The target is subunit TFB5 of the general transcription and DNA repair factor IIH, from Streptophyta.

Target sequence: MVNALKGILIECDIPMKQFIVSINDQLPNAQKFIIYDLDDTHLFVQPHVADMLQNKVKDFLDKITYEKPA

Starting nanobody, numbered sequentially: QVQLQESGGGTVQPGGSLKLSCSAAPERYIIIINMGWFRQAPGQEREFVAGINTYLGTAYYADSVKGRFTISRDNAMNAVYLQMNSVKAEDTAVYYCAASPRYGRIISPEDVSYWGQGTQVTVSS

Structure prediction before any mutation:
């Protein structure tokens, strides 16, 4: 049954996954893109968000690279 | 489950140049933050050569190749390249493409999540 769904498997580290989940949580229900939250490092998402996620991942990496430790 | 395919290996004279390529399979939907190259000479362990953050473009190198090798990526972030200039006999090795979804630099084999099959580079007179 799961194999009939179209989507993208995302693998990333735990902080990146939490970031992607936070993006999804801020969207209205009609716009949510996470199909399955598989484990700490894997998500199954709707295919149309690939470009949007690439941009958000870049912004996240830029932010954590420039932030100073406490 | 990322499939990495290396190409560009071969024989080159000392002081010459060679360009290696590594492409990820169609599973580019997997977020791969770091890609790079390791190498292994006979009787030695795999050693780090060069790495790059595929989103930020930040490159990093082993001291032994700084100034001679350049790592780069394509615009689609599906592939990385290793330009090897001023090659030396000690550069003879099997070169492995490496990839990881982790943010931290991949400077040890333990940092690597996915390996290619390897491509032979031979530097001979």
């Amino acid at each position: 049954m799961v194999n009939a769904l179209k989507g993208i498997l995302i693998e990333c580290d735990i902080p990146m996954k939490q970031f992607i989940v936070s993006i999804n949580d801020q969207l209205p229900n009609a716009q949510k893109f996470i199909i399955y939250d598989l484990d700490d490092t894997h998500l199954f998402v709707q295919p149309h968000v690939a470009d949007m996620l690439q941009n958000k991942v870049k912004d996240f990496l830029d932010k954590i690279t420039y932030e100073k430790p406490a | 489950q990322v499939q990495l395919q290396e190409s560009g290996g071969g024989t080159v004279q000392p002081g010459g140049s060679l360009k290696l390529s590594c492409s990820a399979a169609p599973e580019r939907y997997i977020i791969i933050i770091n890609m790079g190259w390791f190498r292994q000479a006979p009787g030695q362990e795999r050693e780090f050569v060069a790495g790059i953050n595929t989103y930020l473009g930040t490159a990093y190198y082993a001291d032994s190749v700084k100034g001679r090798f350049t790592i780069s990526r394509d615009n689609a972030m599906n592939a990385v390249y290793l330009q090897m200039n001023s090659v030396k006999a000690e550069d003879t090795a099997v070169y492995y493409c490496a990839a990881s979804p982790r943010y931290g630099r991949i400077i040890s084999p333990e940092d690597v999540s996915y390996w290619g099959q390897g491509t032979q580079v031979t530097v001979s007179s």

All structures and binding effects here are model predictions, and experiments might show something different.

## Y29I+I30F

What does Y29I+I30F do in the binder's CDR1 loop? It is predicted to be neutral. Ile29 keeps tyrosine's contact with target Ile8 and adds Ala50, while Phe30 stays against target Glu11 and reaches Leu9. Binder Tyr55 also gains a hydrogen bond to target Gln54. These additions bring no net benefit, so the starting design remains the parent, the best design so far and the base for further edits.

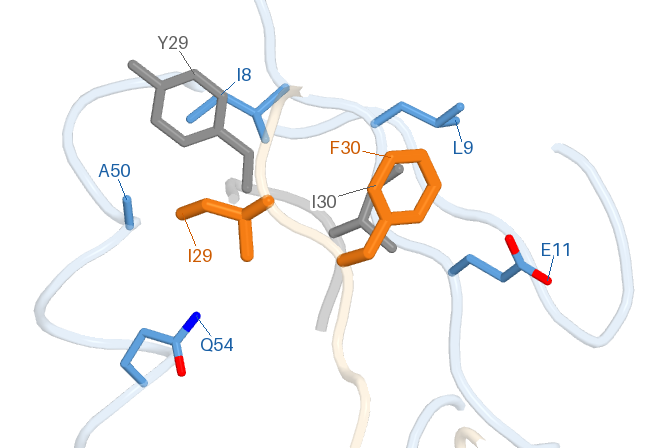
Y29I+I30F near target Ile8, Leu9, Glu11 and Ala50, with old side chains gray, new ones orange and target residues blue. These views use one predicted model apiece and draw its polar contacts as dashes; a bond that most other predictions lack is treated as absent in the text.

## Y55V

How does Y55V in CDR2 compare? The variant ranks worse and is dropped. Tyr55 lies against Val57, Lys58 and Leu61 on a target helix, whereas valine yields no reliable pose. Though hydrophobic, valine is probably too short to cover that surface.

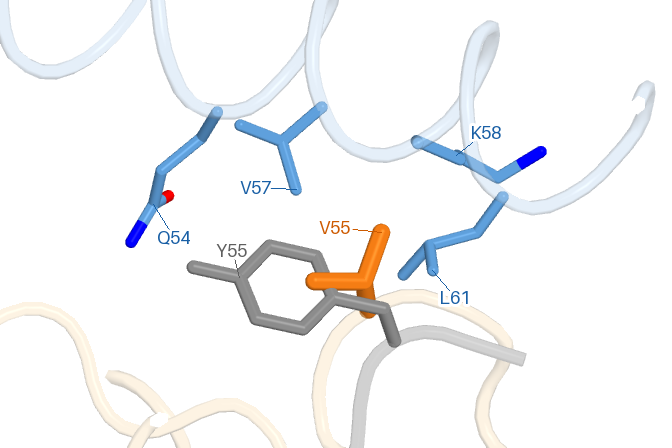
Y55V beside target Val57, Lys58 and Leu61.

## N53T

What about N53T, in the same loop? It is predicted to be deleterious, and the parent stays. Asn53 only grazes target Leu61, yet with threonine the binder cannot be placed confidently. So small a contact does not explain the loss; asparagine may help shape the loop.

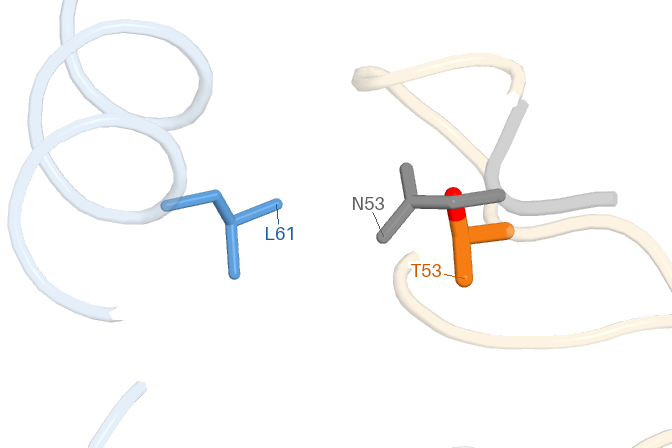
N53T near target Leu61.

## Y103L

Moving to CDR3, what follows from Y103L? The modelled interaction gets stronger, and this variant becomes the parent. Tyr103 lies against target Leu61 and Ile64 and hydrogen-bonds to Thr65. Leucine gives these up and settles on target Asp13 and Pro15, keeping the backbone hydrogen bond to Asp13.

Elsewhere, binder Pro101 and Tyr114 stop packing against target Glu11, but binder Tyr29 gains a backbone hydrogen bond to it, and binder Tyr55 bonds to target Gln54. The smaller side chain may let the whole binder sit more favorably.

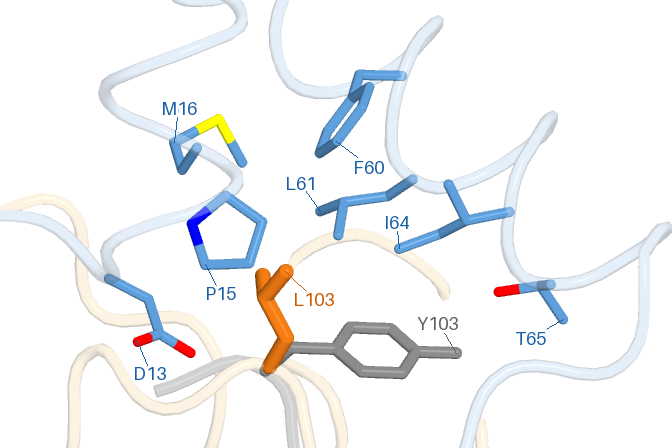
Y103L among target Asp13, Pro15, Leu61, Ile64 and Thr65.

## Y29E+L56N

How does Y29E+L56N fare across CDR1 and CDR2? It ranks far worse and is discarded. In the parent, Tyr29 touches target Ile8, and Leu56 covers target Leu61, Asp62 and Thr65. The variant has no dependable pose. Putting charged or polar groups against hydrophobic residues is plausibly costly, but the blame cannot be divided between the edits.

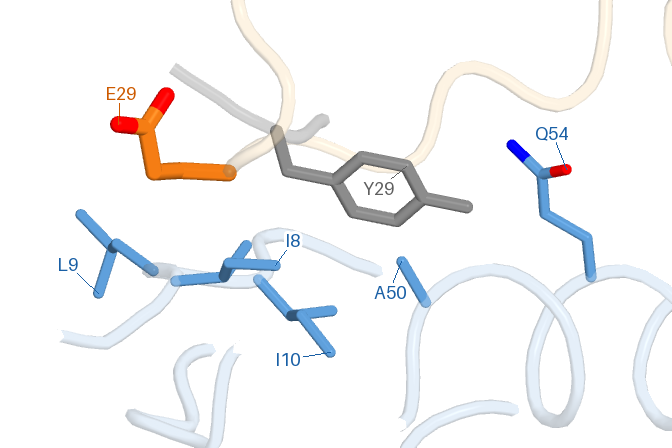
Y29E near target Ile8, Leu9 and Ile10.

## R28L

What happens with R28L in CDR1? The modelled interaction gets much weaker, so arginine stays. Arg28 merely brushes target Leu9, and leucine leaves the pose uncertain. That contact hardly accounts for the result, though this position may prefer a side chain able to form hydrogen bonds.

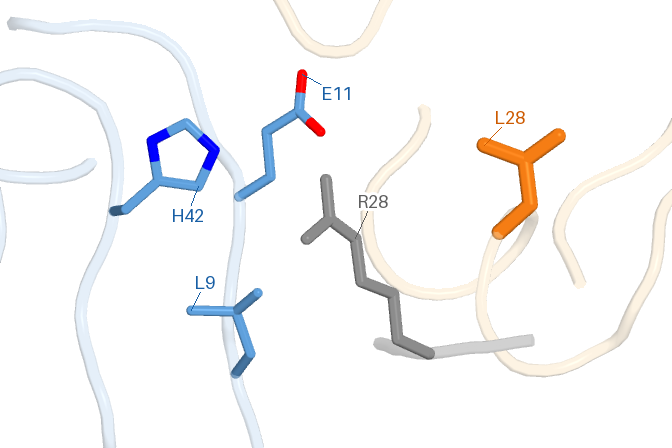
R28L, laid onto the parent's pose, near target Leu9, Glu11 and His42.

## Y29V

And Y29V, one residue along? The ranking is about level, leaving the parent in place. Valine preserves both the packing against target Ile8 and the backbone hydrogen bond with target Glu11. The aromatic ring therefore appears dispensable here.

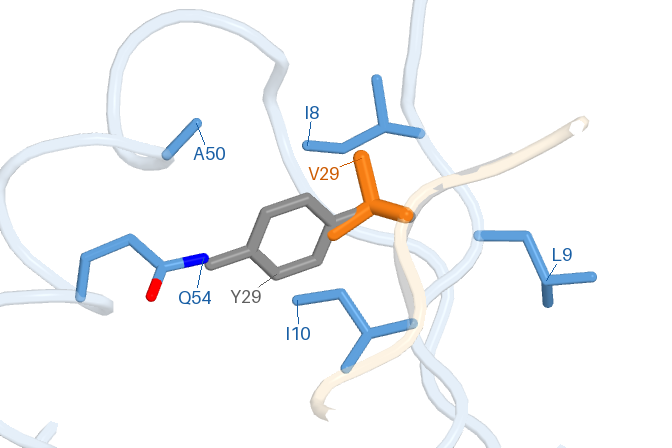
Y29V beside target Ile8, Leu9 and Ile10.

## Y55T

What does Y55T do in CDR2? This variant ranks far worse and is set aside. The parent's Tyr55 hydrogen-bonds to target Gln54 and lies along Gln54, Val57, Lys58 and Leu61. Threonine gives no trustworthy pose. It retains a hydroxyl, but presumably lacks the ring's reach and breadth.

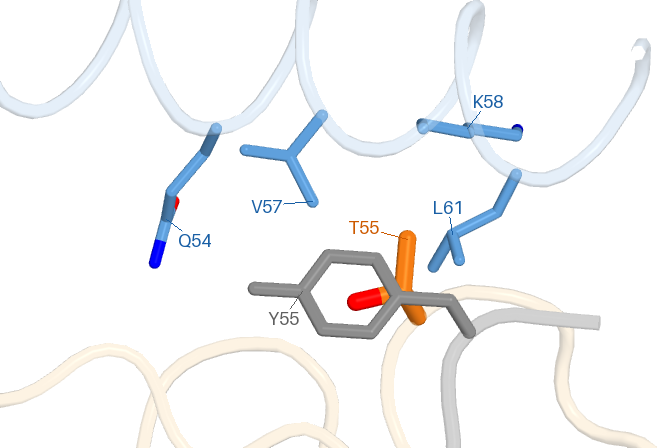
Y55T beside target Gln54, Val57, Lys58 and Leu61.

## P101D+L103A

Where does P101D+L103A in CDR3 lead? The pair is predicted to be strongly deleterious and is not kept. Pro101 rests on target Cys12 and Leu103 on target Asp13 and Pro15, but the variant cannot be positioned reliably. Aspartate may be repelled by target Glu11 and Asp13, and alanine offers little packing surface. Either or both could be responsible.

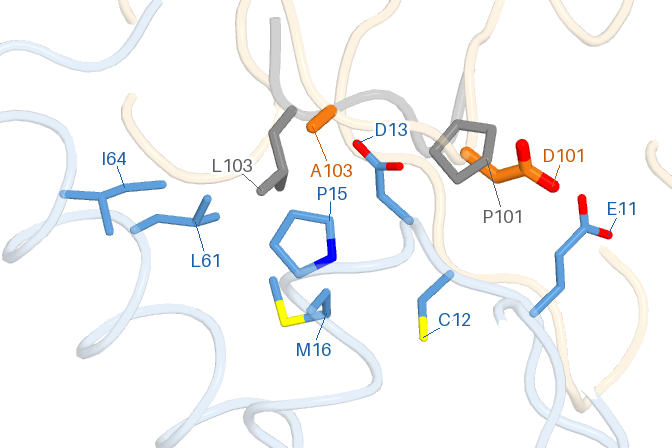
P101D+L103A, laid onto the parent's pose, near target Glu11, Cys12, Asp13 and Pro15.

## R28Y+Y29M

Back in CDR1, what comes of R28Y+Y29M? It ranks better, and both edits carry forward. Where Arg28 only skims target Leu9, Tyr28 packs against Leu9 and Glu11 and hydrogen-bonds to Glu11. Met29 trades target Ile8 for Ile10 and Gln54, and its backbone now bonds with Leu9 as well as Glu11. Binder Leu103 loses its packing on target Asp13.

Closer pairing with the target's strand is a likely source of the gain, although neither edit can be credited alone.

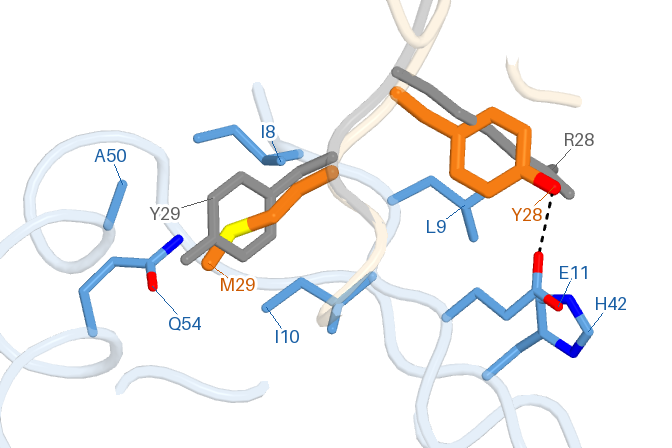
R28Y+Y29M among target Ile8, Leu9, Ile10, Glu11 and Gln54.

## I30V

Does I30V in CDR1 change anything? It is predicted to be beneficial, making this variant the parent. Valine, one carbon smaller, rests against target Glu11 just as isoleucine does. Both are branched residues suited to an extended backbone, and the contacts do not explain the difference.

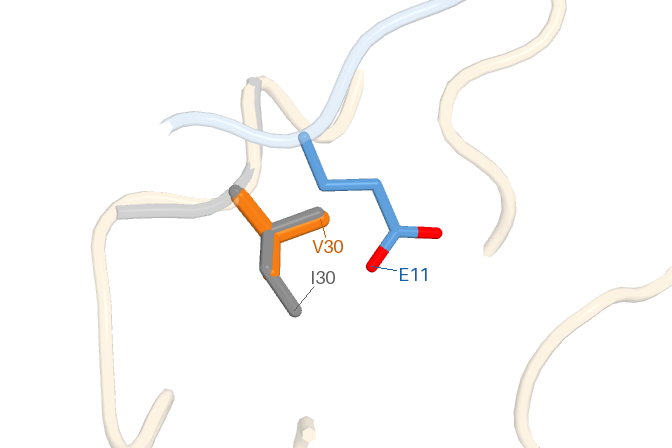
I30V beside target Glu11.

## Y55N

How does Y55N in CDR2 turn out? The modelled interaction becomes much weaker, and tyrosine is retained. Asparagine could in principle replace Tyr55's hydrogen bond to target Gln54, but no convincing pose emerges. Like valine and threonine, it is probably too small to span target Val57, Lys58 and Leu61.

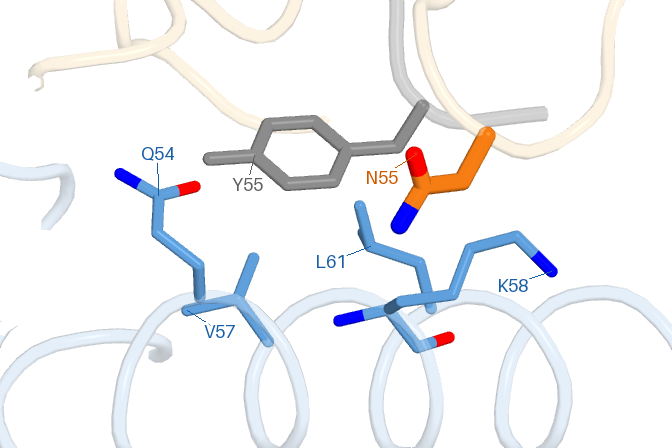
Y55N, laid onto the parent's pose, near target Gln54, Val57, Lys58 and Leu61.

## L103R

What is the effect of L103R in CDR3? The variant ranks far worse, so the parent stands. Leu103 sits on target Pro15, with its backbone bonded to target Asp13. Arginine might seem a natural partner for that aspartate, yet the pose becomes uncertain. A long, charged side chain likely suits the nonpolar proline surface poorly.

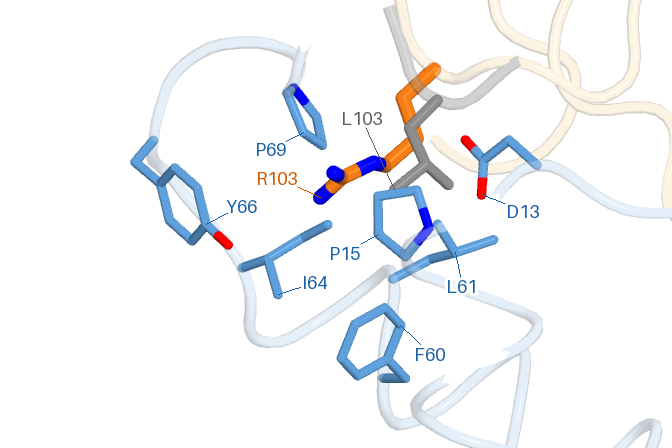
L103R near target Asp13, Pro15, Phe60 and Ile64.

## R102P

What of its neighbor, with R102P? This edit is predicted to be strongly deleterious and is rejected. Arg102 makes only glancing contact with target Asp13, but with proline no reliable complex is found. Proline restricts the backbone and removes an amide hydrogen, which may distort CDR3. Losing a positive charge near the aspartate could also matter.

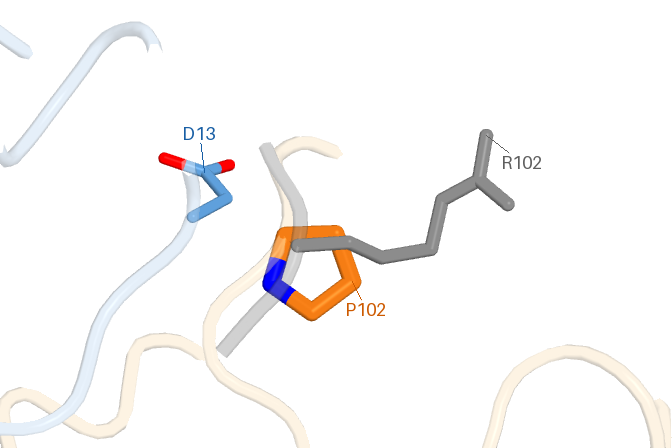
R102P near target Asp13.

## V30L

How does V30L in CDR1 compare? The modelled interaction is essentially unchanged, and valine stays. Leucine likewise rests on target Glu11. Binder Ile31 gains contact with target Met16 and binder Arg102 with target Asp13, while binder Leu103 loses its backbone bond to Asp13. These shifts may cancel, and leucine's showing argues against small size alone explaining valine's edge over isoleucine.

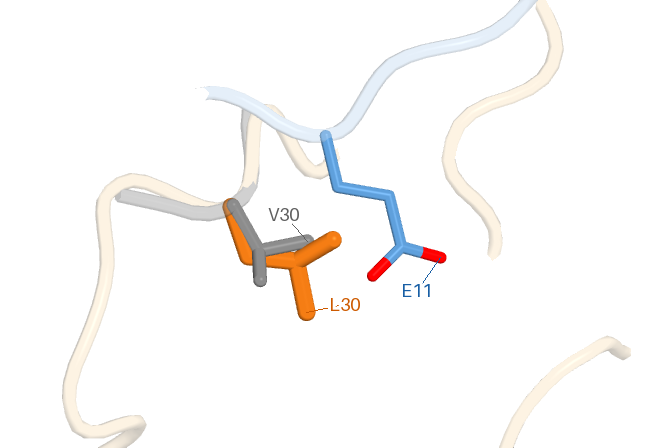
V30L beside target Glu11.

## I31W

What does I31W bring to CDR1? It ranks worse and is not adopted. Ile31 nestles against target Ile10, Cys12 and Val57, its backbone bonded to Glu11. Tryptophan keeps all this and also reaches target Met16, Ile20, Leu53 and Gln54. Binder Pro101 regains contact with target Glu11, but binder Tyr55 loses its hydrogen bond to Gln54. The bulky ring may crowd the site, so touching more residues need not mean fitting better.

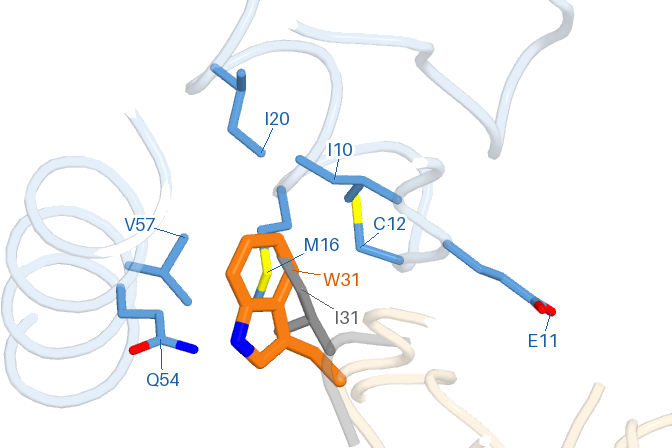
I31W among target Ile10, Cys12, Met16, Ile20, Gln54 and Val57.

## P101L

What happens with P101L in CDR3? The variant ranks far better and becomes the parent. Proline packs only against target Cys12, whereas leucine covers Glu11 too. Binder Ile31 reaches target Met16, although binder Leu103 loses its backbone bond to target Asp13. Added nonpolar surface and a less constrained backbone may help the loop settle onto the target.

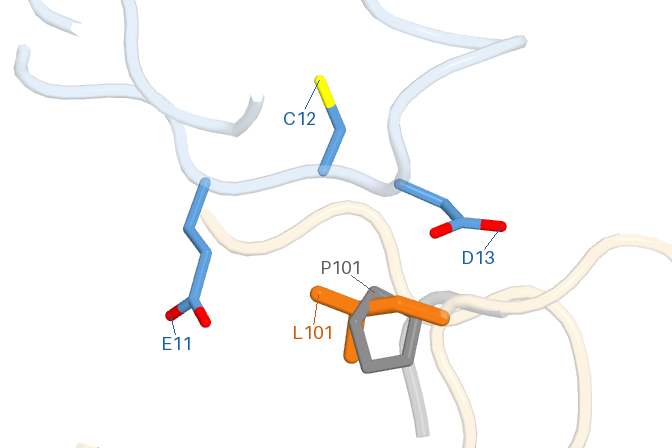
P101L beside target Glu11, Cys12 and Asp13.

## What this target wants

The best design carries R28Y+Y29M+I30V+P101L+Y103L. It ranks far better than the start, with a confidently predicted interface.

Final sequence: QVQLQESGGGTVQPGGSLKLSCSAAPEYMVIIINMGWFRQAPGQEREFVAGINTYLGTAYYADSVKGRFTISRDNAMNAVYLQMNSVKAEDTAVYYCAASLRLGRIISPEDVSYWGQGTQVTVSS

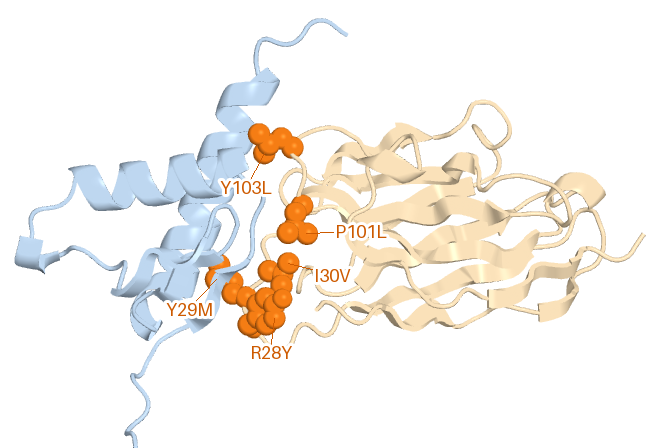
The final complex, with the target pale blue, the binder pale orange and side chains that differ from the start as orange spheres.

The predictions favor a CDR1 that pairs with the target's strand at Leu9 and Glu11, through the backbones of binder Met29 and Ile31. Positions 29 and 30 accept several hydrophobic side chains, while position 31 prefers isoleucine to tryptophan. Binder Tyr28 and Tyr114 supply both packing and hydrogen bonds to target Glu11.

Against the target's helix, the predictions favor the large aromatic Tyr55, with hydrophobic binder Ile33 and Leu56 helping to cover target Leu61. In CDR3 they favor leucine at both 101 and 103, the first against target Glu11 and Cys12, the second against Pro15 and Phe60.

They disfavor small side chains at binder position 55, arginine at 103, and the paired edits that put acidic residues at 29 or 101. R28L, N53T and R102P are also predicted to be harmful, so a residue with little target contact is not necessarily free to change.